The target is a TrmB N-terminal domain-containing transcription regulator from a Candidatus Pacearchaeota archaeon.

Target sequence: MAIKMEVVNQMEDEKVFEIVKSSGNTGRTITEIVSMSRLPRSVVRILLARLEGAEKVGFRKIGMAKIYSAEVQ

Starting nanobody, numbered sequentially along the chain: QVQLQESGGGLVQAGGSLRLSCAVSGSISRIDYMDWYRQAPGKQRELVASLTDEGYTVYADSVKGRFTITRDNAKNTVYLQMNSLKPEDTAVYYCHAEVLLAGGSGEFGEYWGQGTQVTVSS

Predicted structure:
Amino acid sequence: MAIKMEVVNQMEDEKVFEIVKSSGNTGRTITEIVSMSRLPRSVVRILLARLEGAEKVGFRKIGMAKIYSAEVQ
Amino acid sequence: QVQLQESGGGLVQAGGSLRLSCAVSGSISRIDYMDWYRQAPGKQRELVASLTDEGYTVYADSVKGRFTITRDNAKNTVYLQMNSLKPEDTAVYYCHAEVLLAGGSGEFGEYWGQGTQVTVSS
Repeated sequence: MAIKMEVVNQMEDEKVFEIVKSSGNTGRTITEIVSMSRLPRSVVRILLARLEGAEKVGFRKIGMAKIYSAEVQ
Repeated sequence: QVQLQESGGGLVQAGGSLRLSCAVSGSISRIDYMDWYRQAPGKQRELVASLTDEGYTVYADSVKGRFTITRDNAKNTVYLQMNSLKPEDTAVYYCHAEVLLAGGSGEFGEYWGQGTQVTVSS
């Protein structure tokens, strides 16, 4: 399925960011973010990559899994 | 079962270029995302570039216009072309993929490569 740039916009970034931020230091997996946002997994992955590239979220690695959390300023 | 193998790292002068490769092998149904990350000593691993199955790309602000991610679906391989390299690009570069596992369960797996060193001298 093709994902258009305009559909993956700033409002969706903010929704995903708030979901990650709400976990504090505990963090969230992509599966949790997908469930909580009710967005398609492919969209969530793109939004997380954009947030990572902008240094708004980071992750810690537990085994093979990425656990996302909001970056501290 | 699923393995990622990076290659193409090395020592290069500032302003130079390198091309990294990451090949995915194992029992997979499809590759959803392939990414490059990097980690400099004492820093956390950070996203460099991401590429979806559908061709959508994301780049870290620090590499935009200099790095290009592409994939060859026939070879299950992702590439990172790195141009105009700077000393601050020095890091271990890791391939990361999210794949739909074979076997029909609908299960996704995340996998990381072992890393390849890129060193940019001034």

All structures and binding effects described here were computed, and only experiments could confirm them.

The first variant, E110D in CDR3, outperformed the starting design in silico. Glu110 had only grazed the target, whereas the shorter Asp110 rested against target Lys66, where a negative charge plausibly suits the lysine. Binder Tyr111 took over from Trp112 against target Met64, and binder Tyr56 gained a hydrogen bond to the backbone of target Ile3. This variant became the running best.

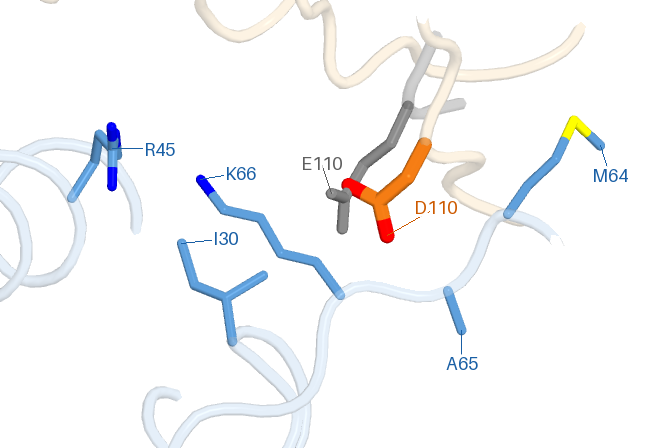
E110D near target Met64, Ala65 and Lys66, with the old side chain gray, the new one orange and target residues blue. Throughout, dashed lines are the polar contacts of just the one model drawn; a bond that most other predictions lack is treated as absent in the text.

With Y111W, also in CDR3, predicted binding was weaker. Tyr111 had lain against target Met64, and the tryptophan variant could not be placed reliably on the target. The larger ring may have fitted poorly there. Tyrosine stayed.

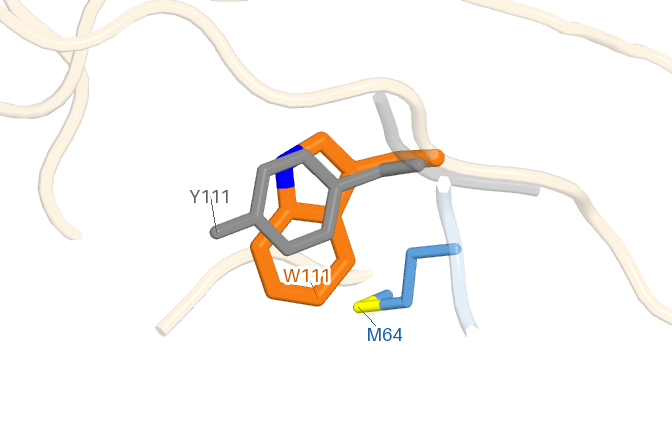
Y111W beside target Met64.

S50T and T52N in CDR2, together with D110L in CDR3, greatly reduced predicted binding. Ser50 had hydrogen-bonded to target Arg45, Thr52 had brushed Arg45 and Ile46, and Asp110 had touched Lys66. No dependable pose emerged. Losing an acid beside a lysine could have contributed, but the three changes could not be separated, and all were dropped.

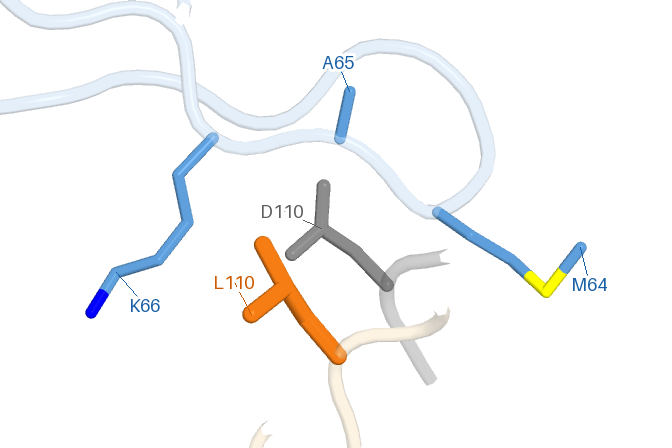
D110L with target Met64, Ala65 and Lys66.

The CDR3 change E98D was predicted to strengthen binding greatly. Both acids formed a salt bridge with target Arg41, but with aspartate, binder Asp32 also settled against that arginine. Binder Asp110 reached target Ala65, and the nanobody's framework Arg45 hydrogen-bonded to the backbone of target Phe59, although its Leu47 left target Glu52. The shorter acid may have allowed a closer fit while preserving the charge pair. Asp98 joined the running best.

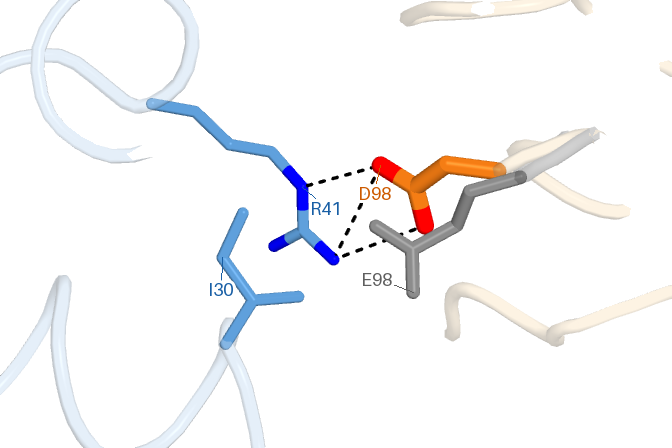
E98D with target Ile30 and Arg41.

Predicted binding improved when Y56F and V58F in CDR2 were combined with D110E, a return to the original CDR3 residue. Phe56 gave up the tyrosine's hydrogen bond to target Ile3, but added Lys4 and Ser42 to its contacts with Ile3, Met5 and Ile46. Phe58 lay against target Ala49 and Arg50, where valine had touched Ile46 and Ala49. Aromatic rings plausibly suit this patch of nonpolar side chains and long arginine and lysine stems.

Meanwhile, Glu110 contacted target Met64, Ala65 and Lys66, exchanging a hydrogen bond to the Lys66 backbone for one between its own backbone and that of Met64. No single change could be credited, and all three entered the running best.

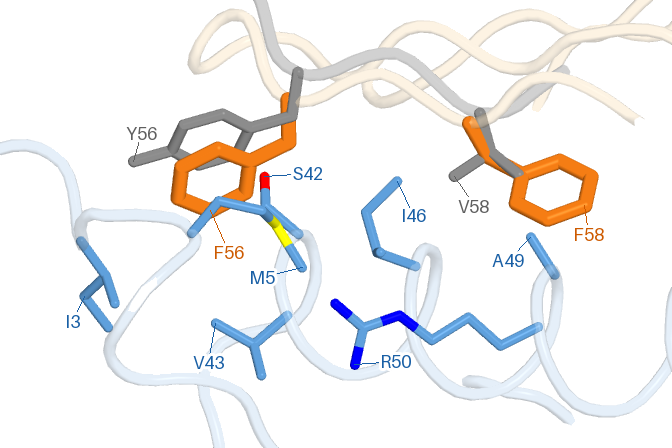
Y56F and V58F among target Ile3, Met5, Ser42, Ile46, Ala49 and Arg50.

Y33K in CDR1 underperformed the running best by a wide margin in silico. The Tyr33 ring had packed against target Ile30 and Arg45, and the lysine variant had no convincing pose. Losing the ring and bringing a positive charge near an arginine could both have hurt. The change was discarded.

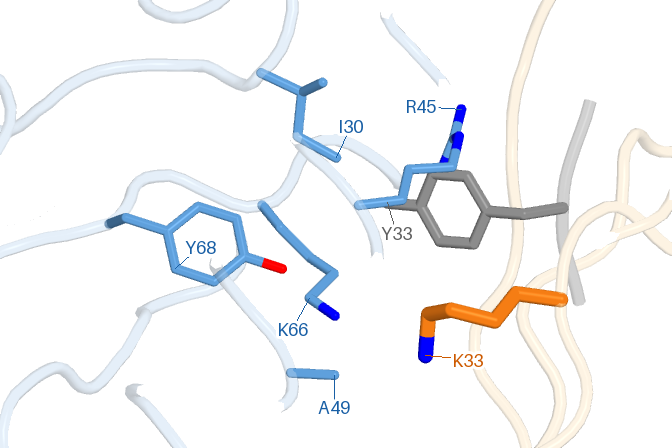
Y33K near target Ile30, Arg45, Lys66 and Tyr68.

Y33E, with the opposite charge, also left predicted binding much weaker and was not kept. Glutamate might in principle pair with target Arg45, but no reliable complex was obtained. This suggested that the ring's packing against target Ile30 and Arg45 mattered more than charge at this position.

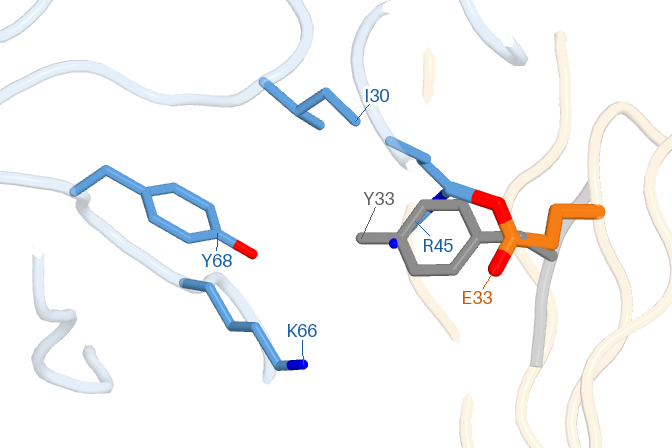
Y33E near target Ile30, Arg45, Lys66 and Tyr68.

After D35E in CDR1, predicted binding was essentially unchanged. Like aspartate, glutamate formed salt bridges with both target Arg45 and Lys66, so the site apparently had room for either acid. Binder Tyr37 gained contact with target Lys66, while Ser50 lost its hydrogen bond to target Arg45 and Leu47 parted from target Glu52. The running best retained Asp35.

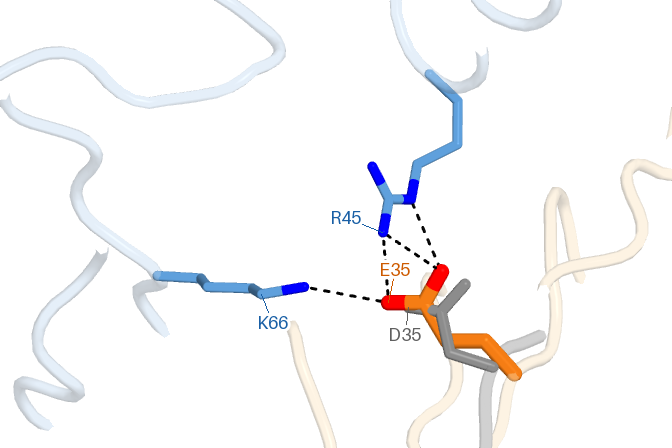
D35E with target Arg45 and Lys66.

Y33R was predicted to weaken binding sharply. Arginine has a flat end group that can stack, but it evidently did not replace the tyrosine ring against target Ile30 and Arg45, and the binding pose was uncertain. Repulsion from the target arginine may have added to the cost. Tyr33 remained.

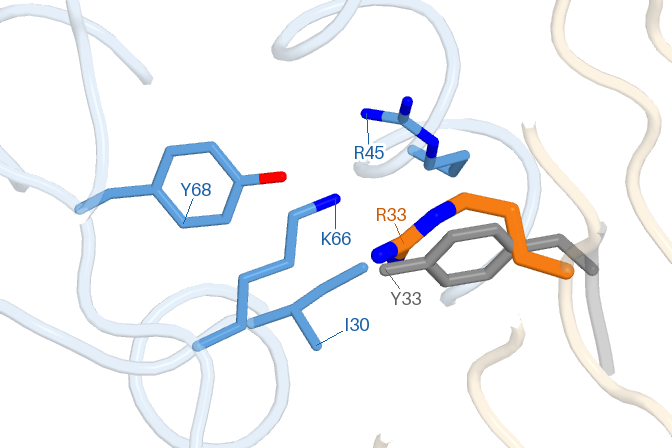
Y33R overlaid on the earlier design's pose, near target Ile30, Arg45 and Lys66.

With E110A in CDR3, predicted binding was much reduced, and the change was rejected. Glu110 had lain along target Met64, Ala65 and Lys66, while the alanine variant had no dependable placement. Alanine could still make the backbone hydrogen bond to Met64, so the loss probably reflected the missing side chain, perhaps its charge near Lys66.

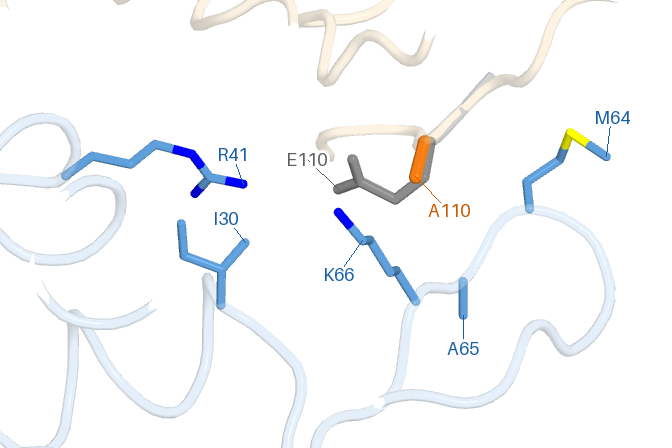
E110A overlaid on the earlier design's pose, near target Met64, Ala65 and Lys66.

F108D in CDR3 performed about as well as the running best in silico. Phe108 had rested on target Arg41, and aspartate kept that contact while adding a salt bridge. Binder Asp32 and Asp98 already paired with this arginine, which may explain why a third acid added nothing. Phenylalanine was kept.

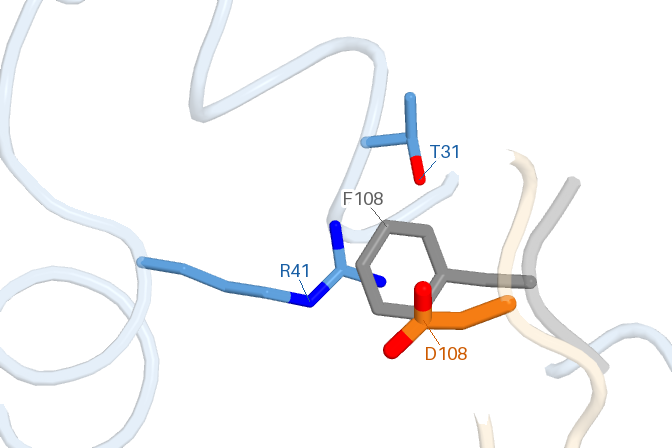
F108D with target Thr31 and Arg41.

A variant combining T57I and F58Y in CDR2 with F108T in CDR3 had far weaker predicted binding. Thr57 had only skimmed target Ile46, Phe58 had covered Ala49 and Arg50, and Phe108 had met Arg41. With no trustworthy pose, the effects of the extra hydroxyl at 58, the lost ring at 108 and the bulkier residue at 57 could not be told apart. None was retained.

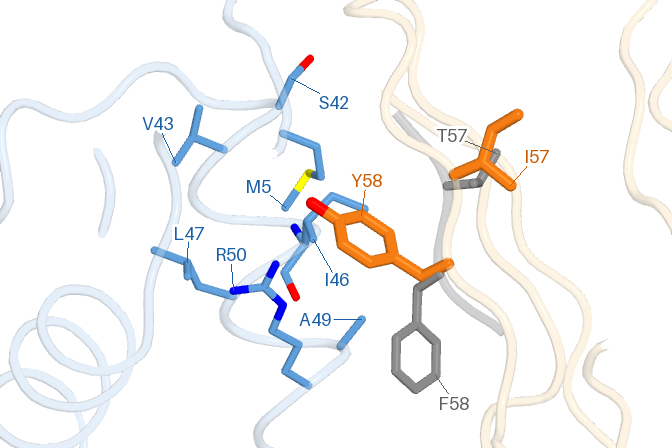
F58Y and T57I overlaid on the earlier design's pose, near target Ile46, Ala49 and Arg50.

Together, D32L in CDR1, E54Q in CDR2 and F108E in CDR3 strongly reduced predicted binding. Asp32 had formed a salt bridge with target Arg41, Phe108 had leaned on the same residue, and Glu54 had touched target Ser42. No clear binding mode was found. Since an acid had been tolerated at 108, losing Asp32 was a plausible cause, though it was not tested alone. The running best stood.

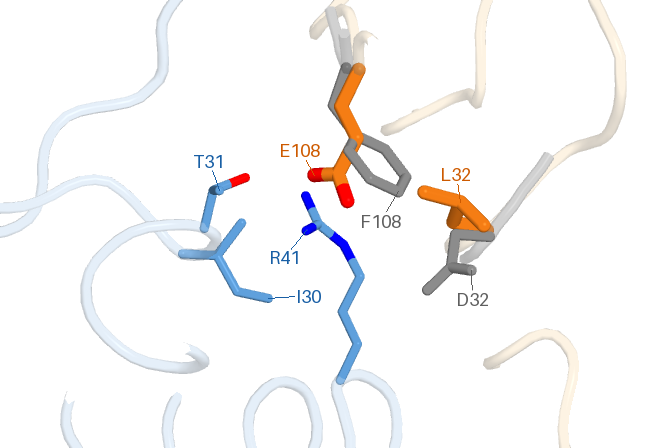
F108E and D32L overlaid on the earlier design's pose, near target Ile30, Thr31 and Arg41.

T52A in CDR2 underperformed badly in silico. By now Thr52 nestled against target Ser42, Arg45 and Ile46, and alanine reached only Ser42 and Ile46. Farther away, binder Glu110 left target Met64 and hydrogen-bonded to the Lys66 backbone instead, and framework Arg45 lost its bond to target Phe59. Threonine's extra bulk may have helped seat the whole nanobody, and it was kept.

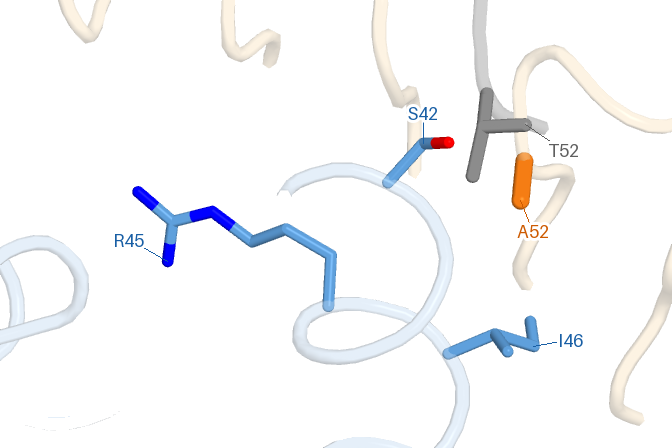
T52A with target Ser42, Arg45 and Ile46.

Predicted binding was far weaker with D35N in CDR1. Asparagine is nearly the same shape as aspartate but is neutral, so it cannot reproduce the salt bridges to target Arg45 and Lys66. The complex could not be modelled with confidence. Given that glutamate had been tolerated, charge appeared to be the requirement, and Asp35 stayed.

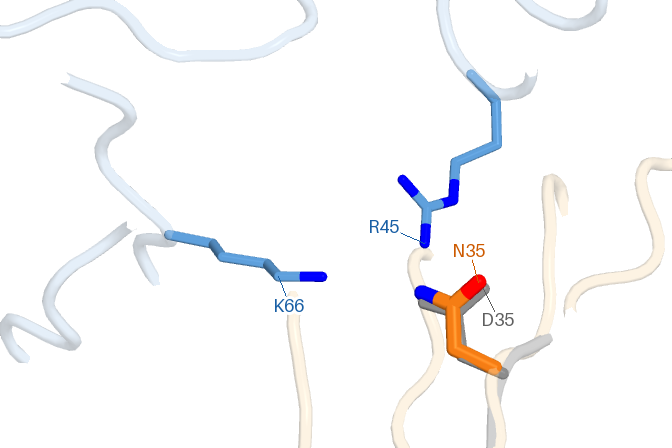
D35N overlaid on the earlier design's pose, with target Arg45 and Lys66.

Y33S in CDR1 was predicted to weaken binding greatly. Serine hydrogen-bonded to target Arg45 but lost the ring's packing against that residue and Ile30. Binder Phe58 and Asp98 picked up contacts with target Ile46 and Arg45, respectively, while framework Arg45 came away from target Phe59. A hydrogen bond seemed a poor substitute for the ring's broad surface, and serine was not adopted.

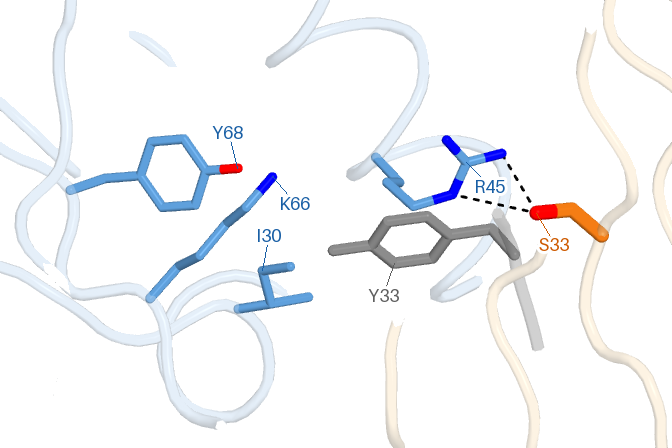
Y33S near target Ile30, Arg45, Lys66 and Tyr68.

Y33L likewise left predicted binding much reduced and was set aside. Leucine offers a nonpolar surface that might suit target Ile30, yet the variant had no reliable pose. Hydrophobicity alone was apparently insufficient, perhaps because a branched chain cannot lie along target Arg45 as a flat ring can.

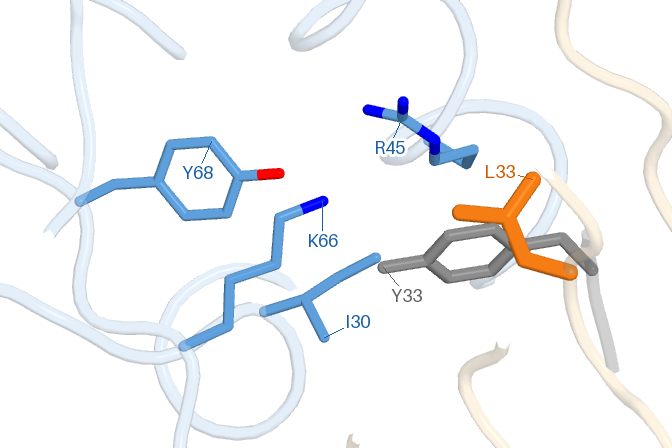
Y33L overlaid on the earlier design's pose, near target Ile30, Arg45 and Lys66.

The CDR1 change D35G greatly weakened predicted binding. Glycine made no consistent contact, forfeiting the salt bridges to target Arg45 and Lys66. Binder Asp98 paired with target Arg45, but Asp32 lost target Arg41 and Tyr33 lost target Ile30. The rearrangement evidently did not make up for the missing acid, so Asp35 was retained.

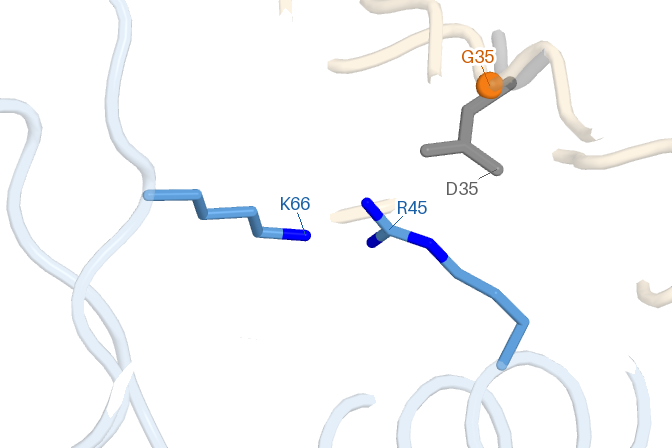
D35G with target Arg45 and Lys66.

With Y33D, predicted binding was again far weaker than that of the running best. The short acid probably could not cover target Ile30 and Arg45 as tyrosine had, and no credible pose resulted. Tyr33 was left in place.

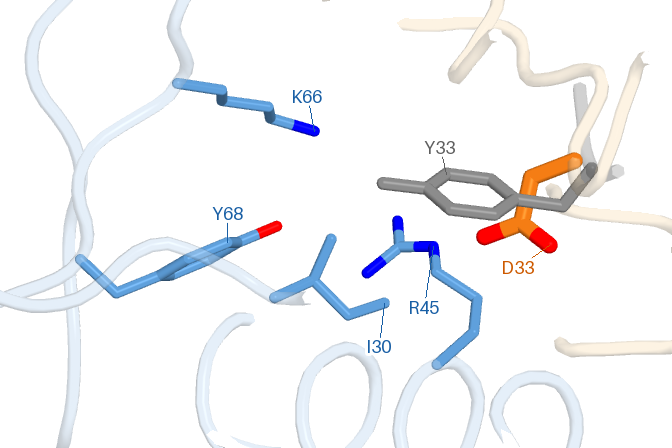
Y33D overlaid on the earlier design's pose, near target Ile30, Arg45 and Lys66.

The best design overall was the Y56F, V58F and D110E variant, which differed from the start by Y56F, V58F and E98D. Its predicted binding was much stronger than the starting nanobody's, and its interface was modelled with confidence.

Final sequence: QVQLQESGGGLVQAGGSLRLSCAVSGSISRIDYMDWYRQAPGKQRELVASLTDEGFTFYADSVKGRFTITRDNAKNTVYLQMNSLKPEDTAVYYCHADVLLAGGSGEFGEYWGQGTQVTVSS

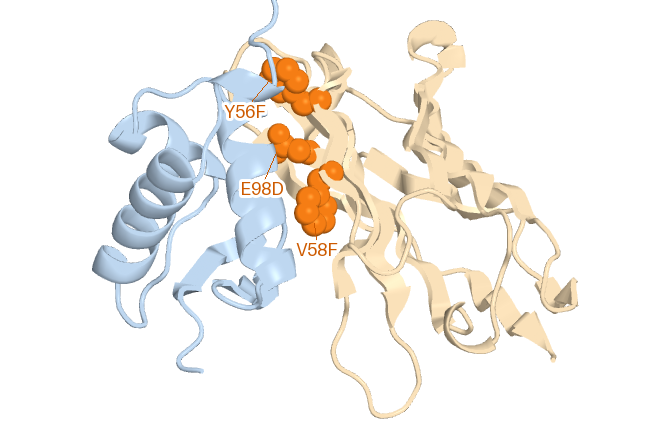
The final complex, with the target pale blue, the binder pale orange and side chains that differ from the start as orange spheres.

The predictions favored a binder that met the target's Arg41, Arg45 and Lys66 with well-placed acids. Binder position 35 needed an acid of either length between target Arg45 and Lys66. Position 98 preferred aspartate to glutamate at target Arg41, where Asp32 also paired, and position 108 accepted phenylalanine or aspartate. Position 110 accommodated either acid near target Lys66.

Packing mattered alongside charge. The models favored binder Tyr33 against target Ile30 and Arg45, Thr52 against Ser42, Arg45 and Ile46, and Tyr111 against Met64. Phenylalanines at 56 and 58 covered the target patch formed by Ile3, Met5, Ile46, Ala49 and Arg50, though they were introduced only as part of a combination. Framework Tyr37, Arg45, Leu47 and Trp112 completed the interface around target Glu52, Phe59 and Lys66, but were never varied.

The predictions argued against neutralizing position 35, trimming 52 or 110 to alanine, and enlarging 111 to tryptophan. They also disfavored every replacement tried for Tyr33, whether charged, small or aliphatic, although other aromatic residues were not tested there.